# A nanobody against PqqD

The target was coenzyme PQQ synthesis protein D (PqqD) from Thermoactinomycetaceae, possibly a single domain of it. The site combined an exposed strand with neighboring helices. Nothing was measured in a lab: structures and outcomes alike were computed.

Target sequence: MKLALPDHVQISEVDGKYVLLDCRGNFFYTVSQSGAEFIEQVRQHGDMRRAIEKISMDHLVLFERVQDEMTSFADHLIQKGLLIKT

Starting nanobody, numbered sequentially rather than by an antibody scheme: QVQLVQSGGGLVQAGGSLRLSCAASVRTSRINGIGWYRQAPGKQRELVADIVNPDMETYADSGKGRFTISRDNAKNTVYLQMNRLKPEDTAVYYCHAGTFKSITVEAWGQGTQVTVSS

Structure prediction before any mutation:
């Protein structure tokens, strides 16, 4: 699955928290470190499977467990307009 | 079917605090997204805050820095802590839950009135 981060969405780290900035919206979002790593992978190459593989390797967690969590996370981001399917 | 029972709310002076509670009939860890909406008279229902698995929180700008959502899985309860309340926070607050597996199941709490006097 190919994904893209919309141009109006930025991610920042502030005091150990990861914040999504939506320049068009009336909302702000906090995400986990693994969520931020997923978003950064998508920003770089847009490949969901590659993102899941990297997170699985970096954290020594089974691919299928990371896949379940990141699939749910991606669905929520798409629902909120913070990620688009390409 | 998921049932959501709200508690908390009431009348408070501006600058005060309230904590809203939403107890779920299923383990909150099984609910992929749960949060709070509010509706003032003559206005559309709007998202205040939600918390979604695995670890994403959303906050409306109107409550920026004043509202905090949290989850206690041992009690199957989600909380909205509201600090430095303003009269414009006056509304009926609704708890909302949905799942994102193969079936979307929506549930709404009964609503609780929050009134902030100047």
């Amino acid at each position: 699955m190919k994904l893209a981060l919309p141009d109006h969405v930025q991610i920042s780290e502030v005091d150990g928290k990861y914040v999504l900035l939506d320049c068009r919206g009336n909302f702000f979002y906090t995400v986990s470190q693994s969520g931020a790593e997923f978003i950064e992978q998508v920003r770089q190459h847009g490949d969901m499977r590659r993102a899941i593989e990297k997170i699985s390797m970096d954290h020594l967690v089974l691919f299928e467990r990371v896949q379940d969590e990141m699939t749910s996370f991606a669905d929520h981001l798409i629902q909120k307009g913070l990620l688009i399917k390409t | 079917q998921v049932q959501l029972v709200q508690s908390g709310g009431g009348l408070v002076q501006a600058g005060g605090s309230l904590r809203l509670s939403c107890a779920a009939s299923v383990r909150t860890s099984r609910i992929n997204g749960i949060g709070w909406y509010r509706q003032a008279p003559g206005k559309q229902r709007e998202l205040v805050a939600d918390i979604v698995n695995p670890d994403m929180e959303t906050y409306a700008d109107s409550g920026k820095g004043r509202f905090t959502i949290s989850r206690d899985n041992a009690k199957n309860t989600v909380y909205l802590q509201m600090n430095r309340l303003k009269p414009e926070d006056t509304a009926v607050y609704y708890c909302h839950a949905g799942t994102f597996k193969s079936i979307t199941v929506e549930a709404w709490g009964q609503g609780t009135q929050v009134t902030v006097s100047s």

The binder's CDR2 ran alongside the target's strand, pairing backbones with Phe28, Thr30 and Ser32. Binder Met56 lay against target Tyr29, Phe73, Leu77 and Lys80.

## Y59I

With Y59I, predicted binding fell sharply. Binder Tyr59 had paired backbones with target Phe28 and packed against it, whereas the isoleucine candidate had no reliable pose. A branched aliphatic side chain may have been a poor replacement for a flat ring.

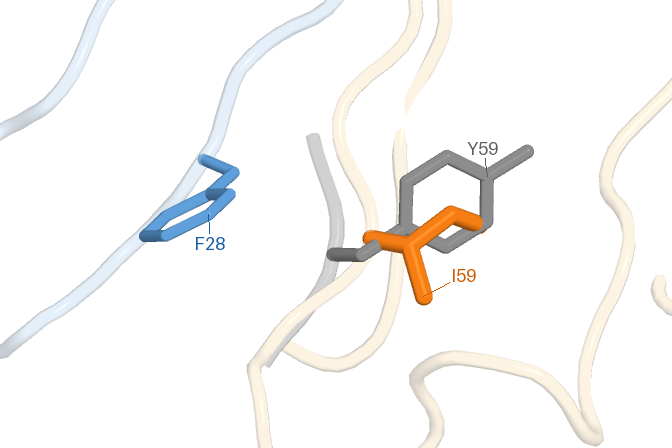
Y59I beside target Phe28, with the old side chain gray, the new one orange and target residues blue. Here and below, any dashes link polar atoms that lie close in one sampled model; only those that persist from model to model count as bonds in the text.

## Y59Q

Y59Q appeared strongly unfavorable to modelled binding. The complex could not be placed with confidence. Flexible, polar glutamine probably could not reproduce the ring's packing on target Phe28.

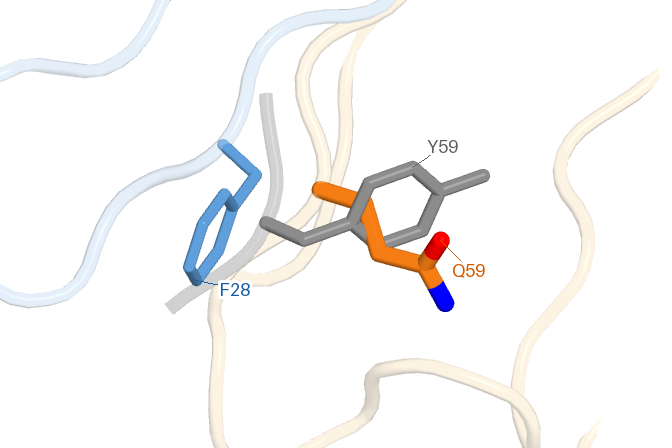
Y59Q beside target Phe28.

## P54G, D55R and E57I

The candidate with P54G, D55R and E57I was predicted to bind far less tightly than the starting design. Binder Pro54 had touched target Phe73, while Asp55 and Glu57 had hydrogen-bonded to target Ser32 and Thr30. No dependable pose remained, and the three substitutions could not be judged separately.

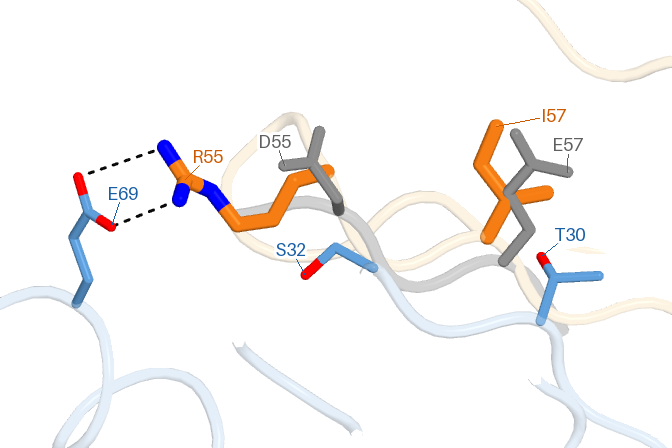
D55R and E57I with target Thr30, Ser32 and Glu69.

## D55Y

Predicted binding rose with D55Y, which was carried forward. Binder Asp55 had contacted only target Ser32. Tyrosine kept that backbone hydrogen bond, packed against target Gly35, Glu69, Met70 and Phe73, and hydrogen-bonded to Glu69. The ring probably filled space between the helices that aspartate had left empty, outweighing a few contacts lost to target Phe73 and His76 elsewhere.

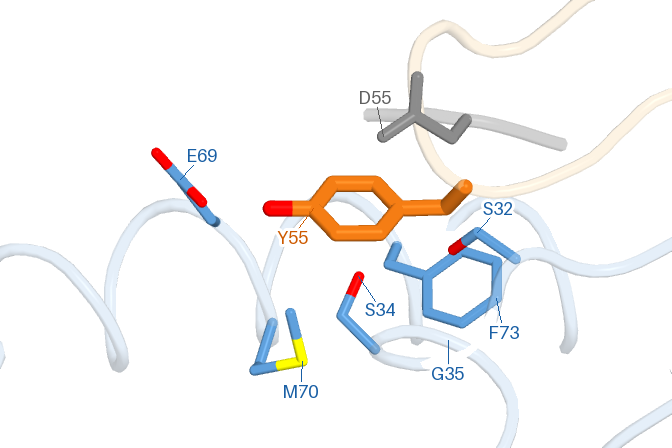
D55Y among target Ser32, Ser34, Gly35, Glu69, Met70 and Phe73.

## Y59W

In the best design so far, Y59W looked highly unfavorable to computed binding. Tyrosine's contact with target Phe28 gave way to an uncertain pose. Aromatic character alone seemed insufficient, perhaps because the double ring was too bulky.

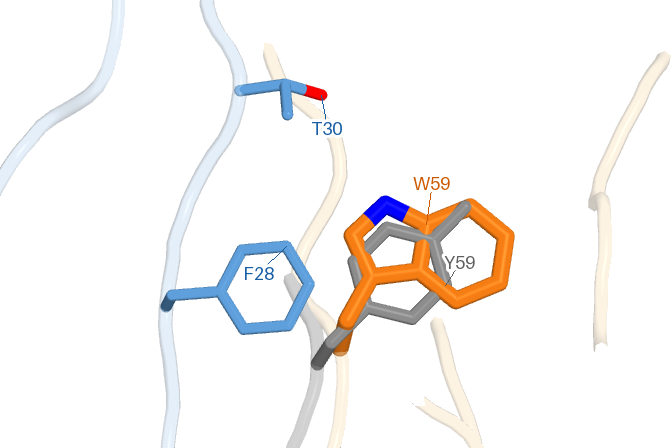
Y59W beside target Phe28 and Thr30.

## Y55L, E57Y and Y59F

Together, Y55L, E57Y and Y59F were expected to bind much more weakly than the best design so far. All three binder positions had paired with the target's backbone, and no convincing pose emerged. Losing the ring at 55 may have contributed, but it was not isolated.

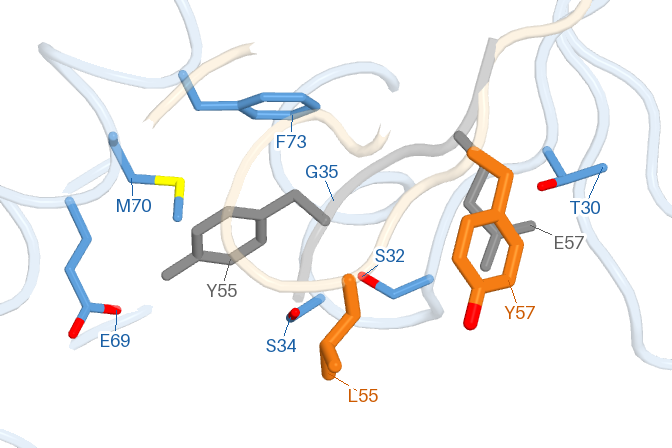
Y55L and E57Y, overlaid on the earlier pose, with target Thr30, Ser32, Glu69, Met70 and Phe73.

## T58D

T58D sent predicted binding steeply down. Binder Thr58 had rested against target Phe27 and Tyr29, and the aspartate candidate lacked a trustworthy pose. Covering a charge with these rings would be costly, and aspartate also favors strands less than threonine does.

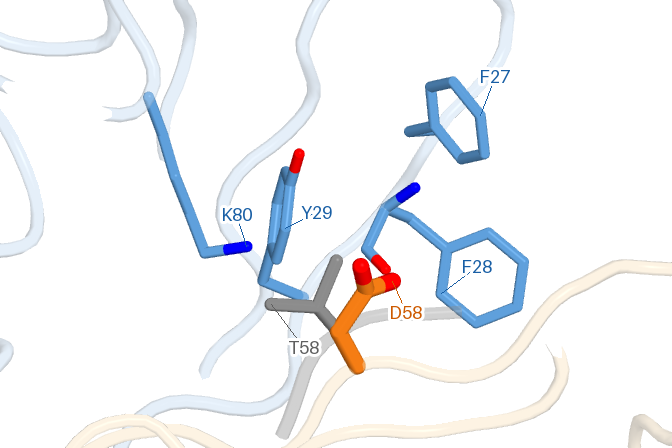
T58D with target Phe27, Phe28, Tyr29 and Lys80.

## D50K, Y55Q and I103L

The combination of D50K, Y55Q and I103L seemed very damaging to modelled binding, leaving no reliable pose. Binder Asp50 had formed a salt bridge with target Lys80, which lysine could repel. Glutamine removed the ring at 55, while binder Ile103 had made no steady contact. Their separate effects remained unknown.

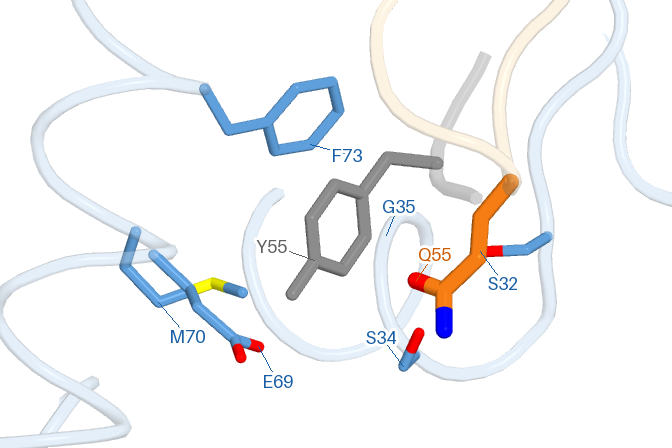
Y55Q, overlaid on the earlier pose, among target Ser32, Glu69, Met70 and Phe73.

## F100R

The F100R candidate was predicted to bind more tightly and became the best design so far. Binder Phe100, in CDR3, had no steady target contact by this stage. Arginine made a salt bridge with target Asp68 and a hydrogen bond to Ser72, suggesting that a long, positive side chain suited this acidic stretch of helix.

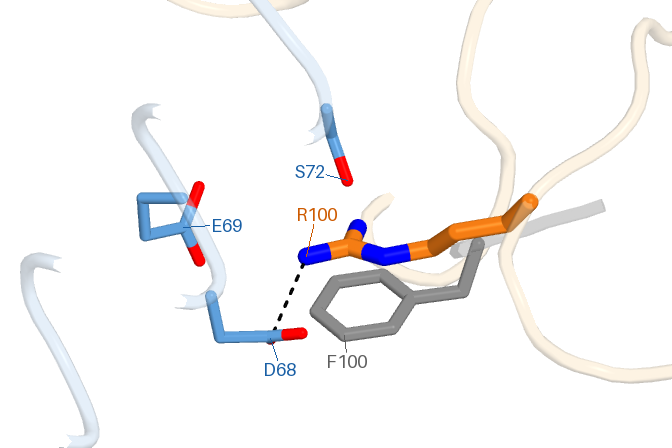
F100R, with the old binder overlaid on the new pose, near target Asp68, Glu69 and Ser72.

## V52S, P54D and K101R

With V52S, P54D and K101R, computed binding went up, and all three were kept. Binder position 52 traded packing on target His76 for a backbone hydrogen bond to it. Position 54 lost its backbone bond to target Ser32, and 101 stayed out of steady contact. Binder Asn53 gained packing on target Phe73, while Arg100 lost its salt bridge. The loop may have settled better, but no single substitution could be credited.

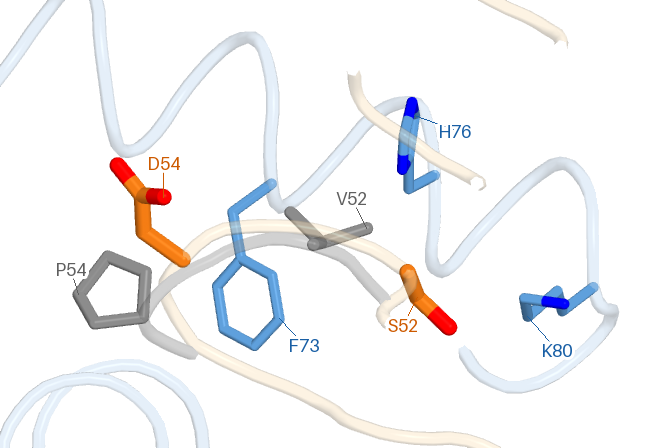
V52S and P54D near target Phe73, His76 and Lys80.

## T104G

T104G appeared unfavorable to predicted binding. Neither residue at this CDR3 position contacted the target steadily, but binder Asn53 lost its packing on target Phe73. Glycine may have loosened CDR3 and indirectly shifted CDR2.

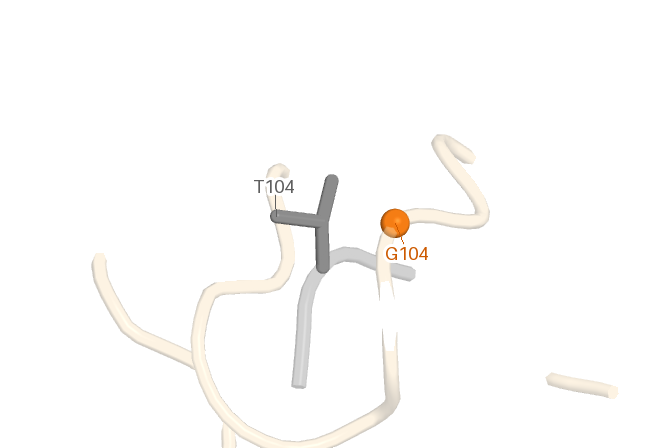
T104G, with no target residue close enough to draw.

## D54Y, Y55F and Y59G

A candidate carrying D54Y, Y55F and Y59G was expected to bind far more weakly, and its pose was unresolved. Binder Asp54 had only grazed target Ser32, and phenylalanine preserved a ring at 55. Removing Tyr59's packing on target Phe28 and Thr30 was the likeliest cause, though it was not tested alone.

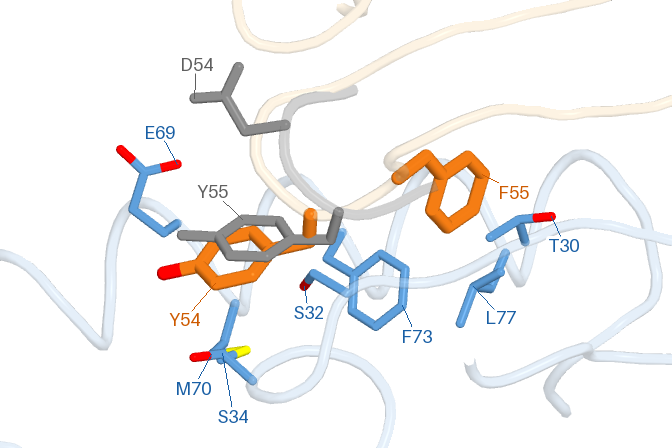
Y55F and D54Y with target Thr30, Ser32, Glu69, Met70 and Phe73.

## I103P

Modelled binding declined with I103P. Binder position 103 had no steady target contact before or after, yet binder Asn53 again left target Phe73. Proline's constrained backbone may have reshaped CDR3 and disturbed its neighbor.

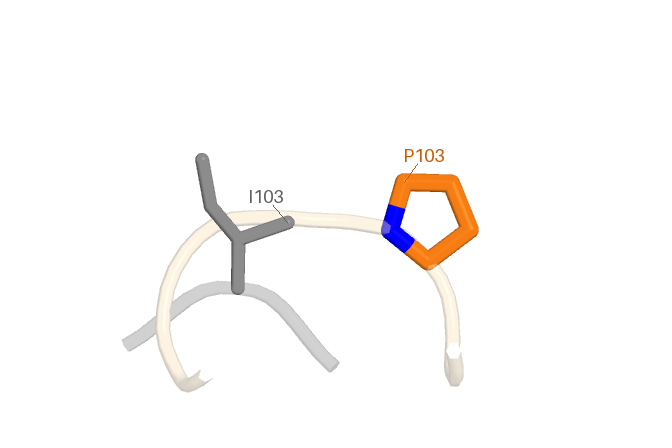
I103P, with the old binder overlaid on the new pose and no target residue close enough to draw.

## T99S

T99S seemed to work against predicted binding. Neither threonine nor serine at this CDR3 position touched the target consistently, and the contacts did not explain the decline.

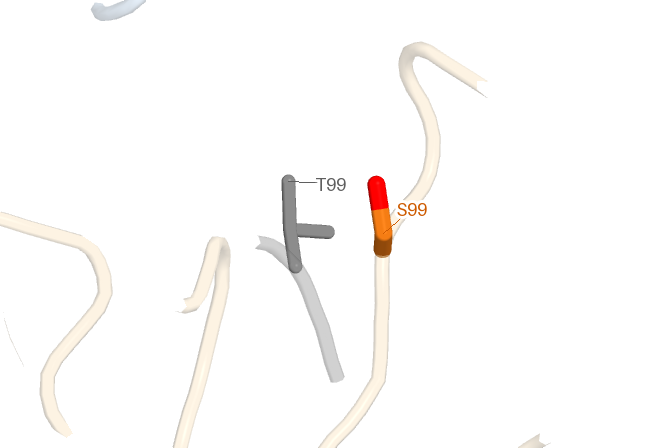
T99S, with no target residue close enough to draw.

## Y55F

Taken alone, Y55F was predicted to bind about as tightly as the best design so far, which kept its tyrosine. Phenylalanine preserved the backbone bond to target Ser32 and the packing, losing only this position's hydrogen bond to target Glu69. The ring therefore seemed to matter more than the hydroxyl.

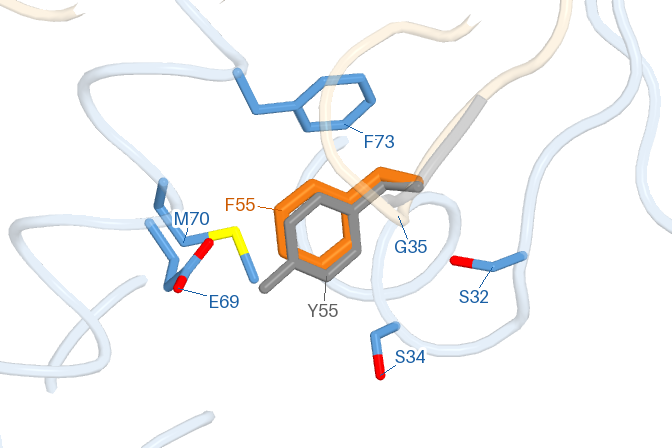
Y55F among target Ser32, Ser34, Gly35, Glu69, Met70 and Phe73.

## G33Y, S52T and Y55L

With G33Y, S52T and Y55L, computed binding dropped sharply. Binder Tyr33, in CDR1, found no steady contact where glycine had brushed target His76, and Thr52 packed on His76 instead of hydrogen-bonding. Leu55 merely grazed target Thr30, giving up the Ser32 bond and the helix packing. Binder Met56 also lost target Tyr29 and Leu82. The loss at 55 plausibly mattered, but the other substitutions may have shared the blame.

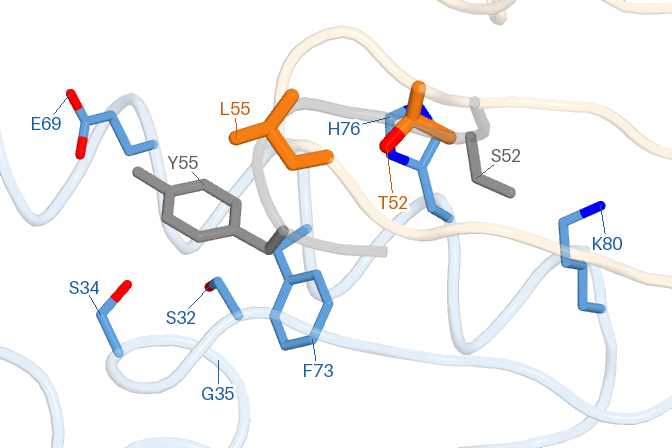
Y55L and S52T with target Ser32, Glu69, Phe73, His76 and Lys80.

## N53V

N53V looked strongly unfavorable to modelled binding. Binder Asn53 had packed on target Phe73 and hydrogen-bonded to His76, whereas valine only skimmed target Ser72. Valine's side chain cannot hydrogen-bond, and its branching may also have strained the CDR2 turn.

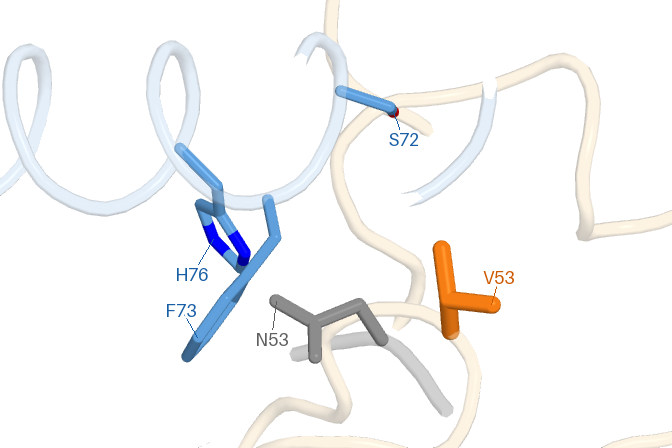
N53V with target Ser72, Phe73 and His76.

## Y55G

The Y55G candidate was expected to bind less tightly. Glycine lost the helix packing and the backbone bond to target Ser32, and binder Asn53 and Met56 both lost target Phe73. The ring had apparently helped seat the surrounding loop.

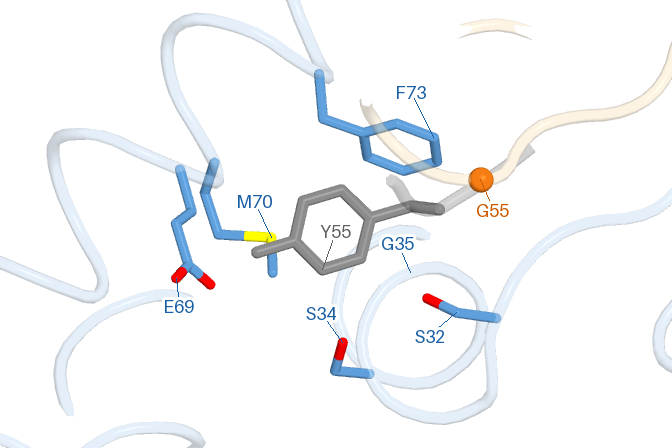
Y55G among target Ser32, Ser34, Gly35, Glu69, Met70 and Phe73.

## Y59F

Predicted binding stayed about level with Y59F, which was not adopted. Phenylalanine kept the backbone bond and packing with target Phe28, though not the contact with Thr30. Given the results for isoleucine, glutamine and tryptophan, this position seemed to need a six-membered aromatic ring, with the hydroxyl optional.

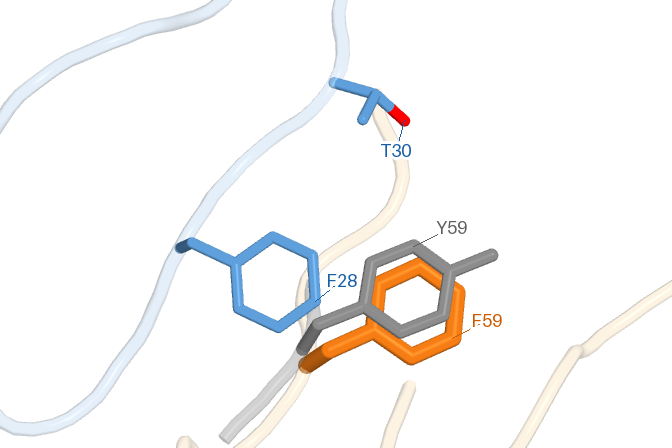
Y59F beside target Phe28 and Thr30.

## The resulting design

The best design overall carried V52S, P54D, D55Y, F100R and K101R. It was predicted to bind far better than the start, with a moderately confident interface.

Final sequence: QVQLVQSGGGLVQAGGSLRLSCAASVRTSRINGIGWYRQAPGKQRELVADISNDYMETYADSGKGRFTISRDNAKNTVYLQMNRLKPEDTAVYYCHAGTRRSITVEAWGQGTQVTVSS

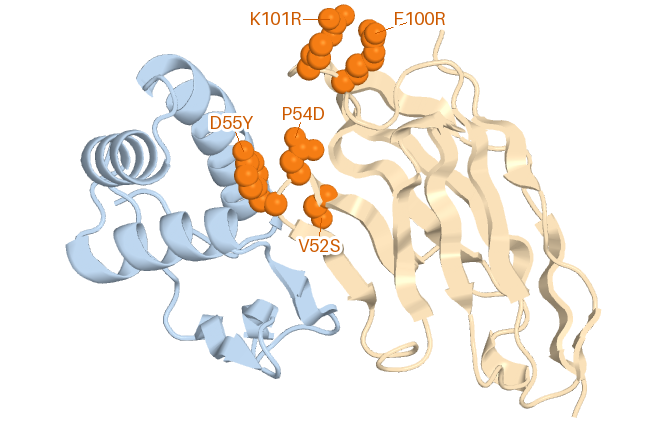
The final complex, with the target pale blue, the binder pale orange and side chains that differ from the start as orange spheres.

## What this target wants

The predictions favored an interface built on CDR2, with the backbones of binder residues 55, 57, 59 and 61 paired to target Asn26, Phe28, Thr30 and Ser32 in antiparallel order. Tyrosine or phenylalanine suited binder position 55, between the target's helices, and position 59, against target Phe28. Binder Asn53 supplied a polar partner for target His76, and uncharged Thr58 fitted target Phe27 and Tyr29. Binder Met56 contacted a largely hydrophobic patch, though no alternative was tried. Arginine was favored over phenylalanine at binder position 100, although its salt bridge did not persist.

The predictions disfavored valine at binder position 53, glycine at 55, aspartate at 58, and isoleucine, glutamine or tryptophan at 59. They also disfavored T99S, I103P and T104G, so CDR3 residues without steady target contacts were not necessarily free to change.